Designing an antibody Fv against cuticle protein CPAP3

This site on CPAP3, a cuticle protein from Pancrustacea, posed a problem of mixed chemistry. Its strands and loops set hydrophobic side chains among acids, arginines and exposed backbone, so a binder had to cover greasy surface without stranding polar groups. Nothing was measured in the lab: the structures and the effect of every swap were computed.

Target sequence: MLVLPNAEVVGFSCPDYVDPKSLSAKFLPFPRFPSGECGSYIICVDGHPRRIGCGDYQVFDDETLSCQDPEHVPSCRK

Starting Fv, numbered sequentially along each chain: VH: EVQLVESGGGLVKPGGSLKLSCAASGFTFSSFYMSWVRQTPEKRLEWVAMISYSGSKTYYPDSVKGRFTISRDNAKNTLYLQMSSLRSEDTAMYYCARNIDNTILGYWGQGTLVTVSS VL: DIQMTQSPASQSASLGESVTITCLASQTIDSNVAWYQQKPGKSPQLLIYAAFLKVDGVPSRFSGSGSGTKFSFKISSLQAEDFVSYYCQQNKKRTATFGGGTKLEIK

Co-folded model of the target and the binder:
């Protein structure tokens, strides 16, 4: 049986500390970080990065750290 | 504490209209997409409407499109569902819900019952 | 629309046992699945999203897994309060759809 690997998040290391005043801390226990792609974001689970998709109709907004309608994220308009 | 309180449900005849309200408190209402979800007597859950932060965009499944209108008043922290041309299959408990991302429904109200019956 | 086929519709189990509830999507939805718990007389509550991410405060005995079209929700070491109803939901598409539900009953 072939086991497909999880998507690897190259070049990202989960921080040991999340500033409680930061926007990322709003999403604890899974702090959120930009992935560099419009359709996804990164979470940290036990210090390991995981890529999470926004679904088909939304893109990730670095300013709110949430999935948003593409019209509200100009850099990611399709 | 996030609270969502629905109201406006009741008994209505087929073809009738009804407007539901959802009072929101304990969060910045204008920062969230909001949804209406109904639960039929058979306990099936069905998403029936979603609205963007400002109310400028609304979304519906085909089963209610053209008959239901979701709206919001961000100054009053209130979500609405105007239902028209009601049918017996619209009988359900209607829940107001706050979206997290996409249509992930992080907080739900207690519901308001709509019964469509001759 | 994406259909979610949830099984079983009902399941009996004893305290301390484990149960697994399955949802099959009619097309690939990546990991865009949420799981809700509904106690009698109450509205649903979100337990898990993104197939495996537990909401804060959800007990460790609850877990989710899967990707693509087949998703599982597991409760290990069942407690009395767990014998309620559970629903999966896809949120890959704007038109979100729910599974038919699973009622968990104490044996």
């Amino acid at each position: 049986m072939l086991v497909l690997p999880n998507a690897e998040v190259v070049g990202f290391s989960c921080p040991d500390y999340v500033d409680p005043k930061s926007l990322s801390a709003k999403f604890l226990p899974f702090p959120r970080f930009p992935s560099g792609e419009c359709g996804s974001y990164i979470i940290c689970v036990d210090g390991h990065p995981r890529r999470i998709g926004c679904g088909d109709y939304q893109v990730f907004d670095d300013e709110t750290l949430s999935c948003q309608d593409p019209e509200h994220v100009p850099s990611c308009r399709k | 504490e996030v609270q969502l309180v629905e109201s406006g449900g009741g008994l209505v005849k087929p073809g009738g209209s009804l407007k539901l309200s959802c009072a929101a408190s304990g969060f910045t209402f204008s920062s969230f997409y909001m949804s209406w979800v109904r639960q039929t007597p058979e306990k099936r859950l069905e998403w029936v409407a979603m609205i963007s932060y400002s109310g400028s965009k609304t979304y519906y499944p085909d089963s209610v499109k053209g008959r239901f209108t979701i709206s919001r008043d961000n100054a009053k922290n209130t979500l609405y569902l105007q239902m028209s041309s009601l049918r017996s299959e619209d009988t359900a408990m209607y829940y107001c819900a706050r979206n997290i991302d996409n249509t992930i429904l992080g907080y739900w109200g207690q519901g308001t019952l709509v019964t469509v019956s001759s | 629309d994406i259909q979610m086929t949830q099984s079983p519709a009902s399941q009996s189990a004893s305290l301390g046992e484990s149960v697994t509830i399955t949802c099959l999507a009619s097309q690939t939805i990546d990991s865009n699945v949420a799981w809700y718990q509904q106690k009698p007389g109450k509205s649903p509550q979100l337990l898990i999203y993104a197939a495996f991410l537990k909401v804060d405060g959800v007990p460790s005995r609850f877990s989710g897994s899967g990707s693509g079209t087949k998703f599982s929700f597991k409760i290990s070491s069942l407690q009395a309060e767990d014998f309620v109803s559970y629903y999966c939901q896809q949120n890959k598409k704007r038109t979100a759809t729910f599974g038919g539900g699973t009622k968990l009953e104490i044996k």

1. The first variant was heavy Y53→H + heavy K57→L + light S31→L. In CDR-H2, Y53 had hydrogen-bonded to target Q68 and K57 had formed a salt bridge with target E71; S31, in CDR-L1, had no steady contact. The combination was predicted to benefit binding and became the baseline. H53 kept the Q68 bond and packed on target H72, L57 lay against target D69 and E71, and L31 grazed target R50 and I52. Broader packing may have outweighed the lost salt bridge.

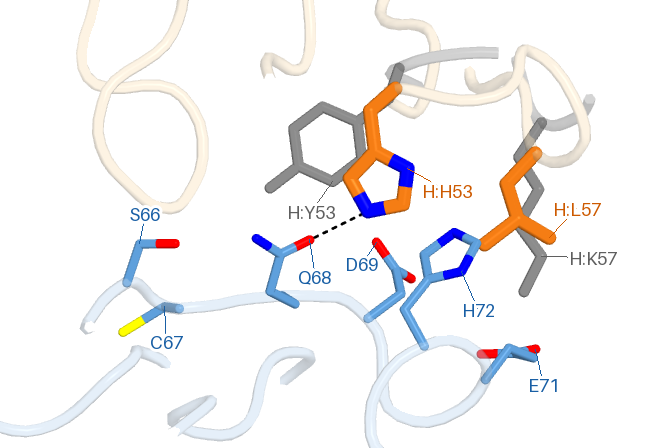
Heavy K57→L and Y53→H near target Q68, D69, E71 and H72, with old side chains gray, new ones orange and target residues blue. The close-ups each come from a single predicted structure, whose polar contacts are dashed; a bond that most other predictions lack is treated as absent in the text.

2. Next came heavy S54→D + light N91→Y. S54 had only brushed target H72, and N91, in CDR-L3, had no lasting partner. This variant won on predicted affinity, and both swaps were kept. D54 still just brushed H72, and Y91 lightly touched target G55 and Y57. Elsewhere, heavy S56 and N102 gained hydrogen bonds to target H72 and Q58, respectively, so the benefit may have been indirect.

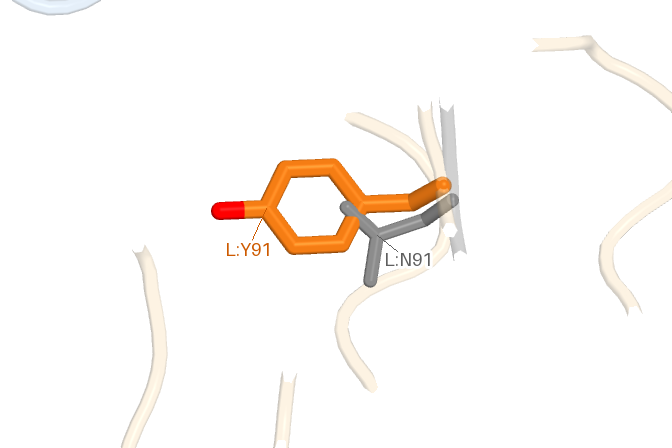
Light N91→Y, with no target residue close enough to be drawn.

3. Heavy I100→V + heavy N102→P + light Y91→N altered both CDR3 loops. I100 had packed on target L28, N102 had hydrogen-bonded to target Q58 through backbone and side chain, and Y91 had skimmed target G55 and Y57. The modeled complex was strongly destabilized. V100 moved to target F27 and P102 to target C54, while N91 grazed only G55. Proline cannot donate hydrogen bonds, making it a plausible but unproven culprit.

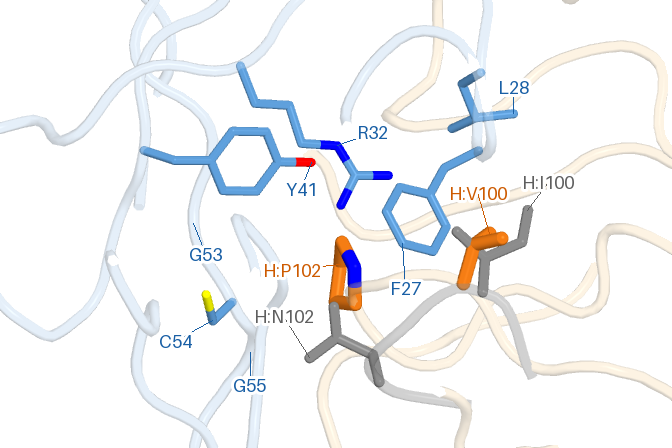
Heavy N102→P and I100→V near target F27, L28, C54 and G55.

4. Heavy T103→N replaced a CDR-H3 threonine that had hydrogen-bonded to target Y57. Binding was predicted to tighten, and the swap joined the baseline. N103 held Y57 through its backbone instead. Heavy N102 traded its side-chain bond to target Q58 for one to the target G55 backbone and packed on target C67, while heavy D101 reached target S66. Losing threonine's branched side chain probably let the loop settle differently.

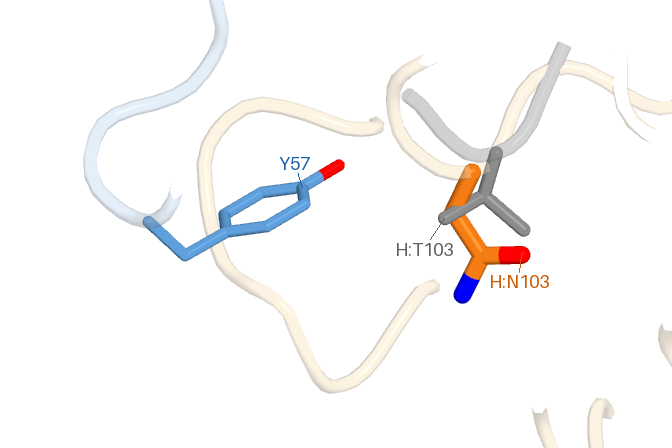
Heavy T103→N beside target Y57.

5. Heavy S52→F + light N32→W + light Y49→H changed three marginal contacts. S52 had grazed target H72, N32 the target G53–G55 stretch, and the framework residue Y49 target R32 and Y41. The set was predicted to be highly detrimental. No reliable binding arrangement emerged, so contacts could not explain the loss, though the two much larger side chains may have lacked room.

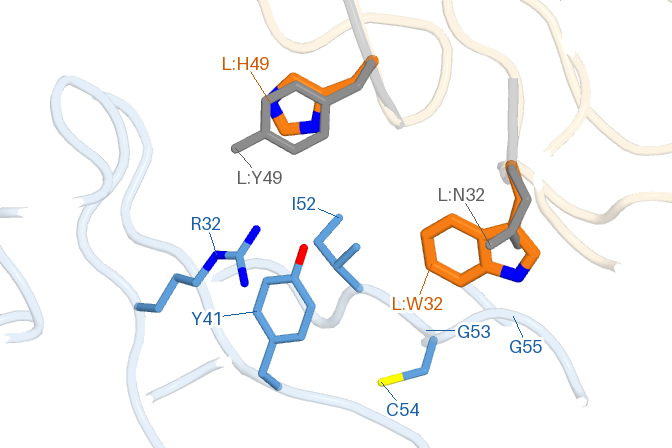
Light N32→W and Y49→H, overlaid on the baseline pose near target R32, Y41 and G53–G55.

6. Light F52→G removed a CDR-L2 ring that had packed on target R50 and I52. The variant lost heavily on predicted affinity. Glycine only grazed target L2, and light L31 and L53 picked up contacts with the target's N-terminal segment. The ring had probably anchored this edge by covering the isoleucine and the arginine's aliphatic stem.

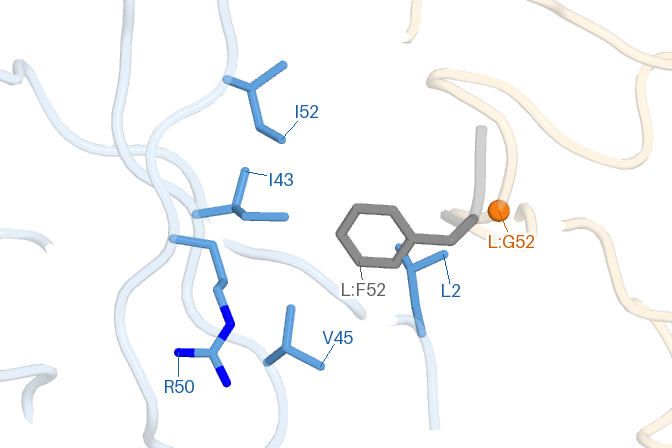
Light F52→G near target L2, R50 and I52.

7. Light N32→E put an acid where asparagine had lightly touched target G53–G55. In the model, the complex was destabilized. E32 packed on G55, but heavy N102 shifted its bond from that residue's backbone to that of target C54, and light Y91 lost a backbone bond to target Y57. A longer, charged side chain seemed to disturb the neighboring polar network.

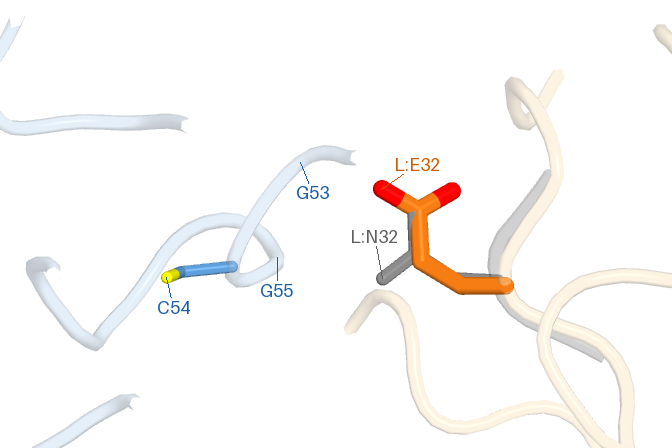
Light N32→E beside target G53, C54 and G55.

8. Heavy S52→A + light A96→L changed a serine that had brushed target H72 and a CDR-L3 alanine with no steady target contact. Binding was expected to be weaker. Neither position gained a partner, yet heavy Y33 and N102 lost their bonds to the backbones of target D69 and G55, respectively, as other contacts formed. Either swap might have shifted the loops.

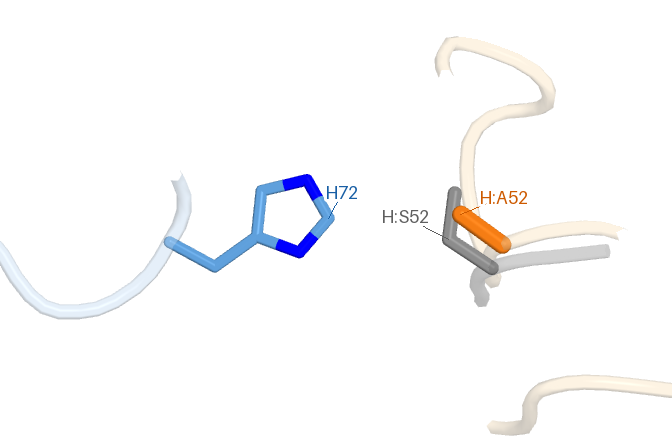
Heavy S52→A beside target H72.

9. Heavy N102→I replaced the asparagine that had bonded to target G55 and Q58 and packed on target C67. The swap was computed to be detrimental. Isoleucine packed on target Q58, Q68 and D69 without either hydrogen bond, and heavy N103 and light Y91 both lost their bonds to target Y57. Hydrophobic packing apparently could not replace the amide's network, even with new polar contacts elsewhere.

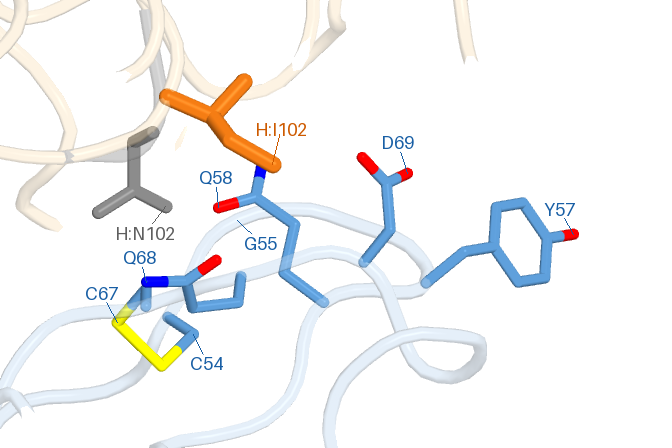
Heavy N102→I among target G55, Q58, C67, Q68 and D69.

10. Heavy S52→A + heavy I104→L paired the serine near target H72 with a CDR-H3 residue that had no stable target contact. Predicted affinity fell far below the baseline. Both positions stayed peripheral, while heavy N102 again lost its bond to target G55 and heavy L57 left H72. The contacts did not explain so large a drop, and S52→A was never tested alone.

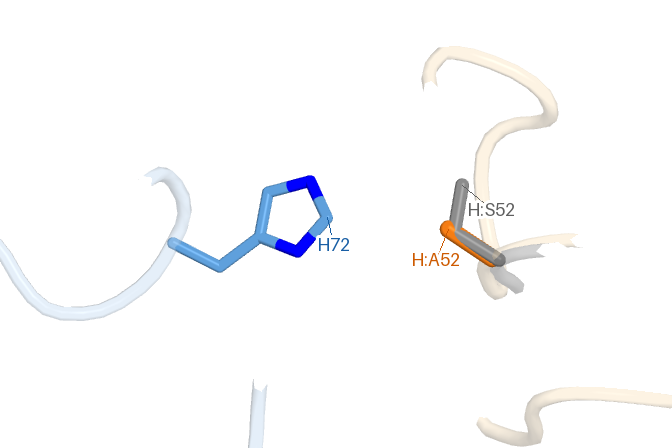
Heavy S52→A next to target H72.

11. In heavy S31→K + heavy N102→M + light V33→L, only N102 had held the target, at G55, Q58 and C67; the two CDR1 residues had no steady contacts. The modeled complex lost stability. M102 packed on target Q58, Q68 and D69 and made a backbone bond with C67, but heavy N103 and light Y91 again released target Y57. The resemblance to the isoleucine variant pointed toward position 102.

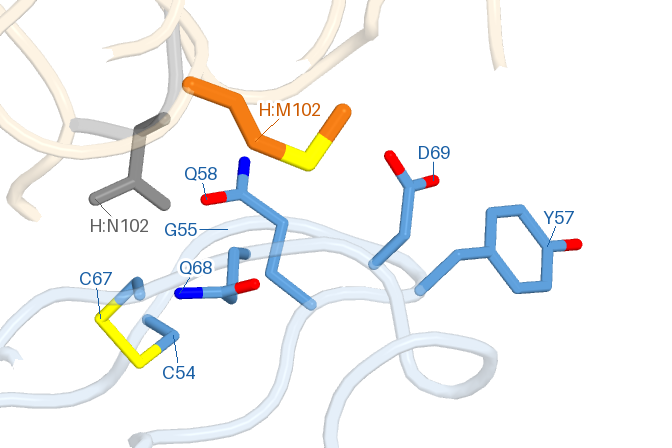
Heavy N102→M among target G55, Q58, C67, Q68 and D69.

12. Light F52→W enlarged the ring that had rested on target R50 and I52. Predicted binding was about the same, and phenylalanine stayed. Tryptophan kept R50 and exchanged I52 for target V45. Taken with the glycine result, this suggested that covering the patch mattered more than which ring did it.

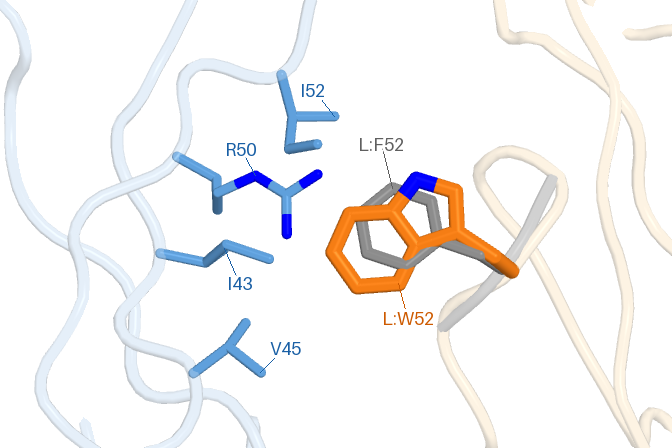
Light F52→W near target V45, R50 and I52.

13. Next was heavy D101→H + heavy N102→I + light L53→K. D101 had salt-bridged target R32 and bonded to the target C67 backbone, N102 had held target G55 and Q58, and L53 had packed on target F30 and I43. The trio was predicted to be severely detrimental. The complex could not be placed with confidence. Since N102→I alone had cost less, removing the acid or putting charge on a hydrophobic patch probably added damage.

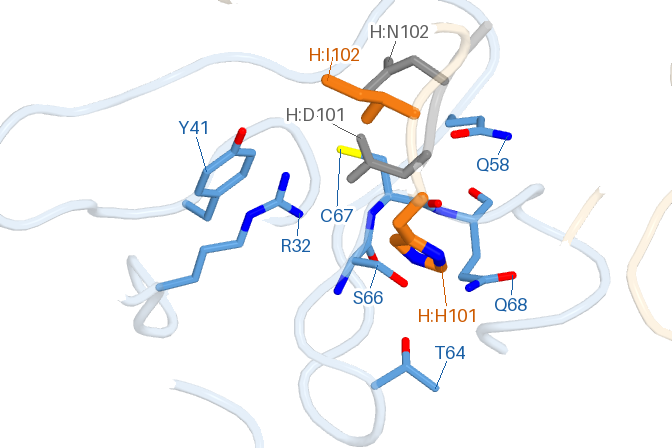
Heavy D101→H and N102→I, overlaid on the baseline pose near target R32, Q58 and C67.

14. Heavy Y33→G + heavy Y59→H + light F52→I replaced three aromatics. Both tyrosines had packed on and hydrogen-bonded to target D69, and F52 had covered target R50 and I52. The variant lost badly on predicted affinity and gave no dependable pose. Disturbing two anchors at once was a likely cause, though their shares could not be separated.

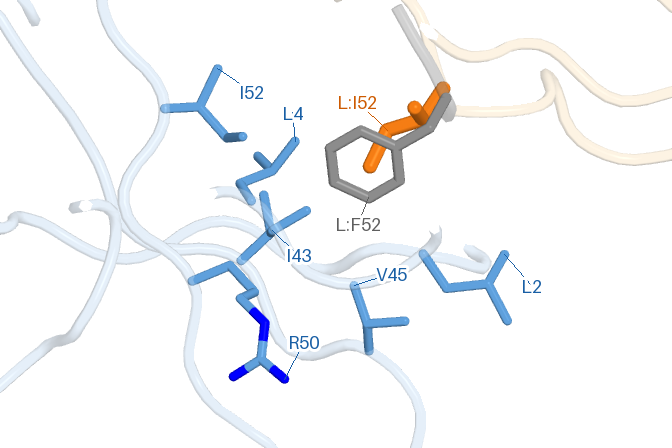
Light F52→I near target V45, R50 and I52.

15. In light L31→E + light Y91→G + light T95→P, L31 had skimmed target R50 and I52, Y91 had bonded to target Y57 through its backbone, and T95 had no regular partner. The computed complex was greatly destabilized. E31 merely grazed R50, G91 lost the Y57 bond, and P95 made no steady contact. Heavy N102 also lost its bond to target G55. Glycine and proline together may have reshaped CDR-L3.

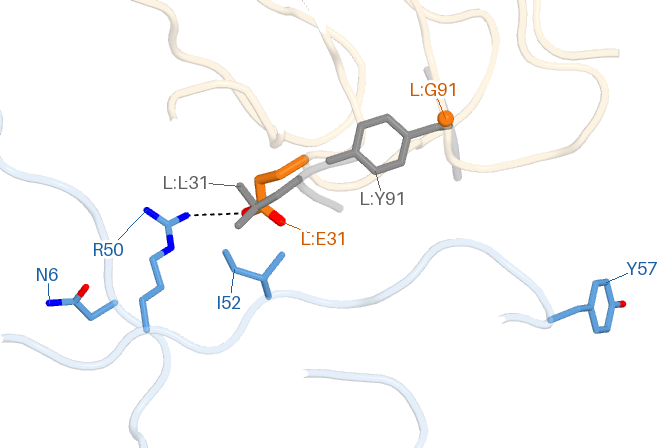
Light Y91→G and L31→E near target R50, I52 and Y57.

The best design was variant 4, carrying heavy Y53→H, S54→D, K57→L and T103→N with light S31→L and N91→Y. It was predicted to bind far better than the start, with moderate confidence in the modeled interface.

Final sequence: VH: EVQLVESGGGLVKPGGSLKLSCAASGFTFSSFYMSWVRQTPEKRLEWVAMISHDGSLTYYPDSVKGRFTISRDNAKNTLYLQMSSLRSEDTAMYYCARNIDNNILGYWGQGTLVTVSS VL: DIQMTQSPASQSASLGESVTITCLASQTIDLNVAWYQQKPGKSPQLLIYAAFLKVDGVPSRFSGSGSGTKFSFKISSLQAEDFVSYYCQQYKKRTATFGGGTKLEIK

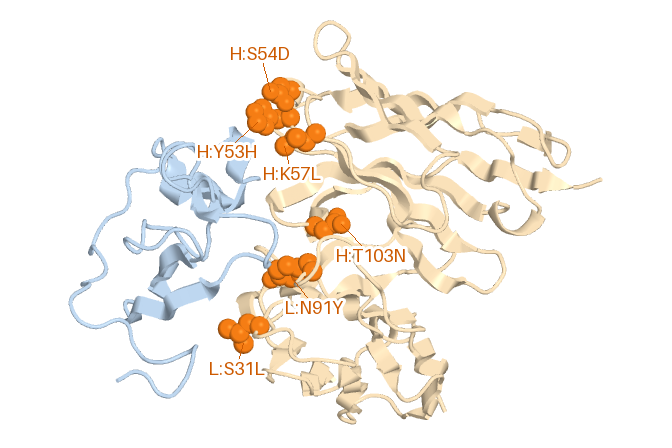
The final complex, with the target pale blue, the binder pale orange and side chains that differ from the start as orange spheres.

The predictions favored a polar center in CDR-H3: an acid at heavy 101 facing target R32, and asparagines at heavy 102 and 103, with hydrogen bonds to target G55, Y57 and Q58. On one flank they favored an aromatic ring at light 52 over target R50 and I52, beside a leucine at light 53 on target F30 and I43. On the other, the best model had heavy Y33 and Y59 holding target D69, with heavy H53 and L57 packed around target H72. Light K93 and R94 paired with target D56 and D69, respectively. Of these positions, only heavy 102, heavy 103 and light 52 were tested singly.

The predictions argued against a hydrophobic residue at heavy 102, glycine at light 52 and glutamate at light 32. With less certainty, they also disfavored replacing heavy S52 or putting proline or glycine into the CDR3 loops.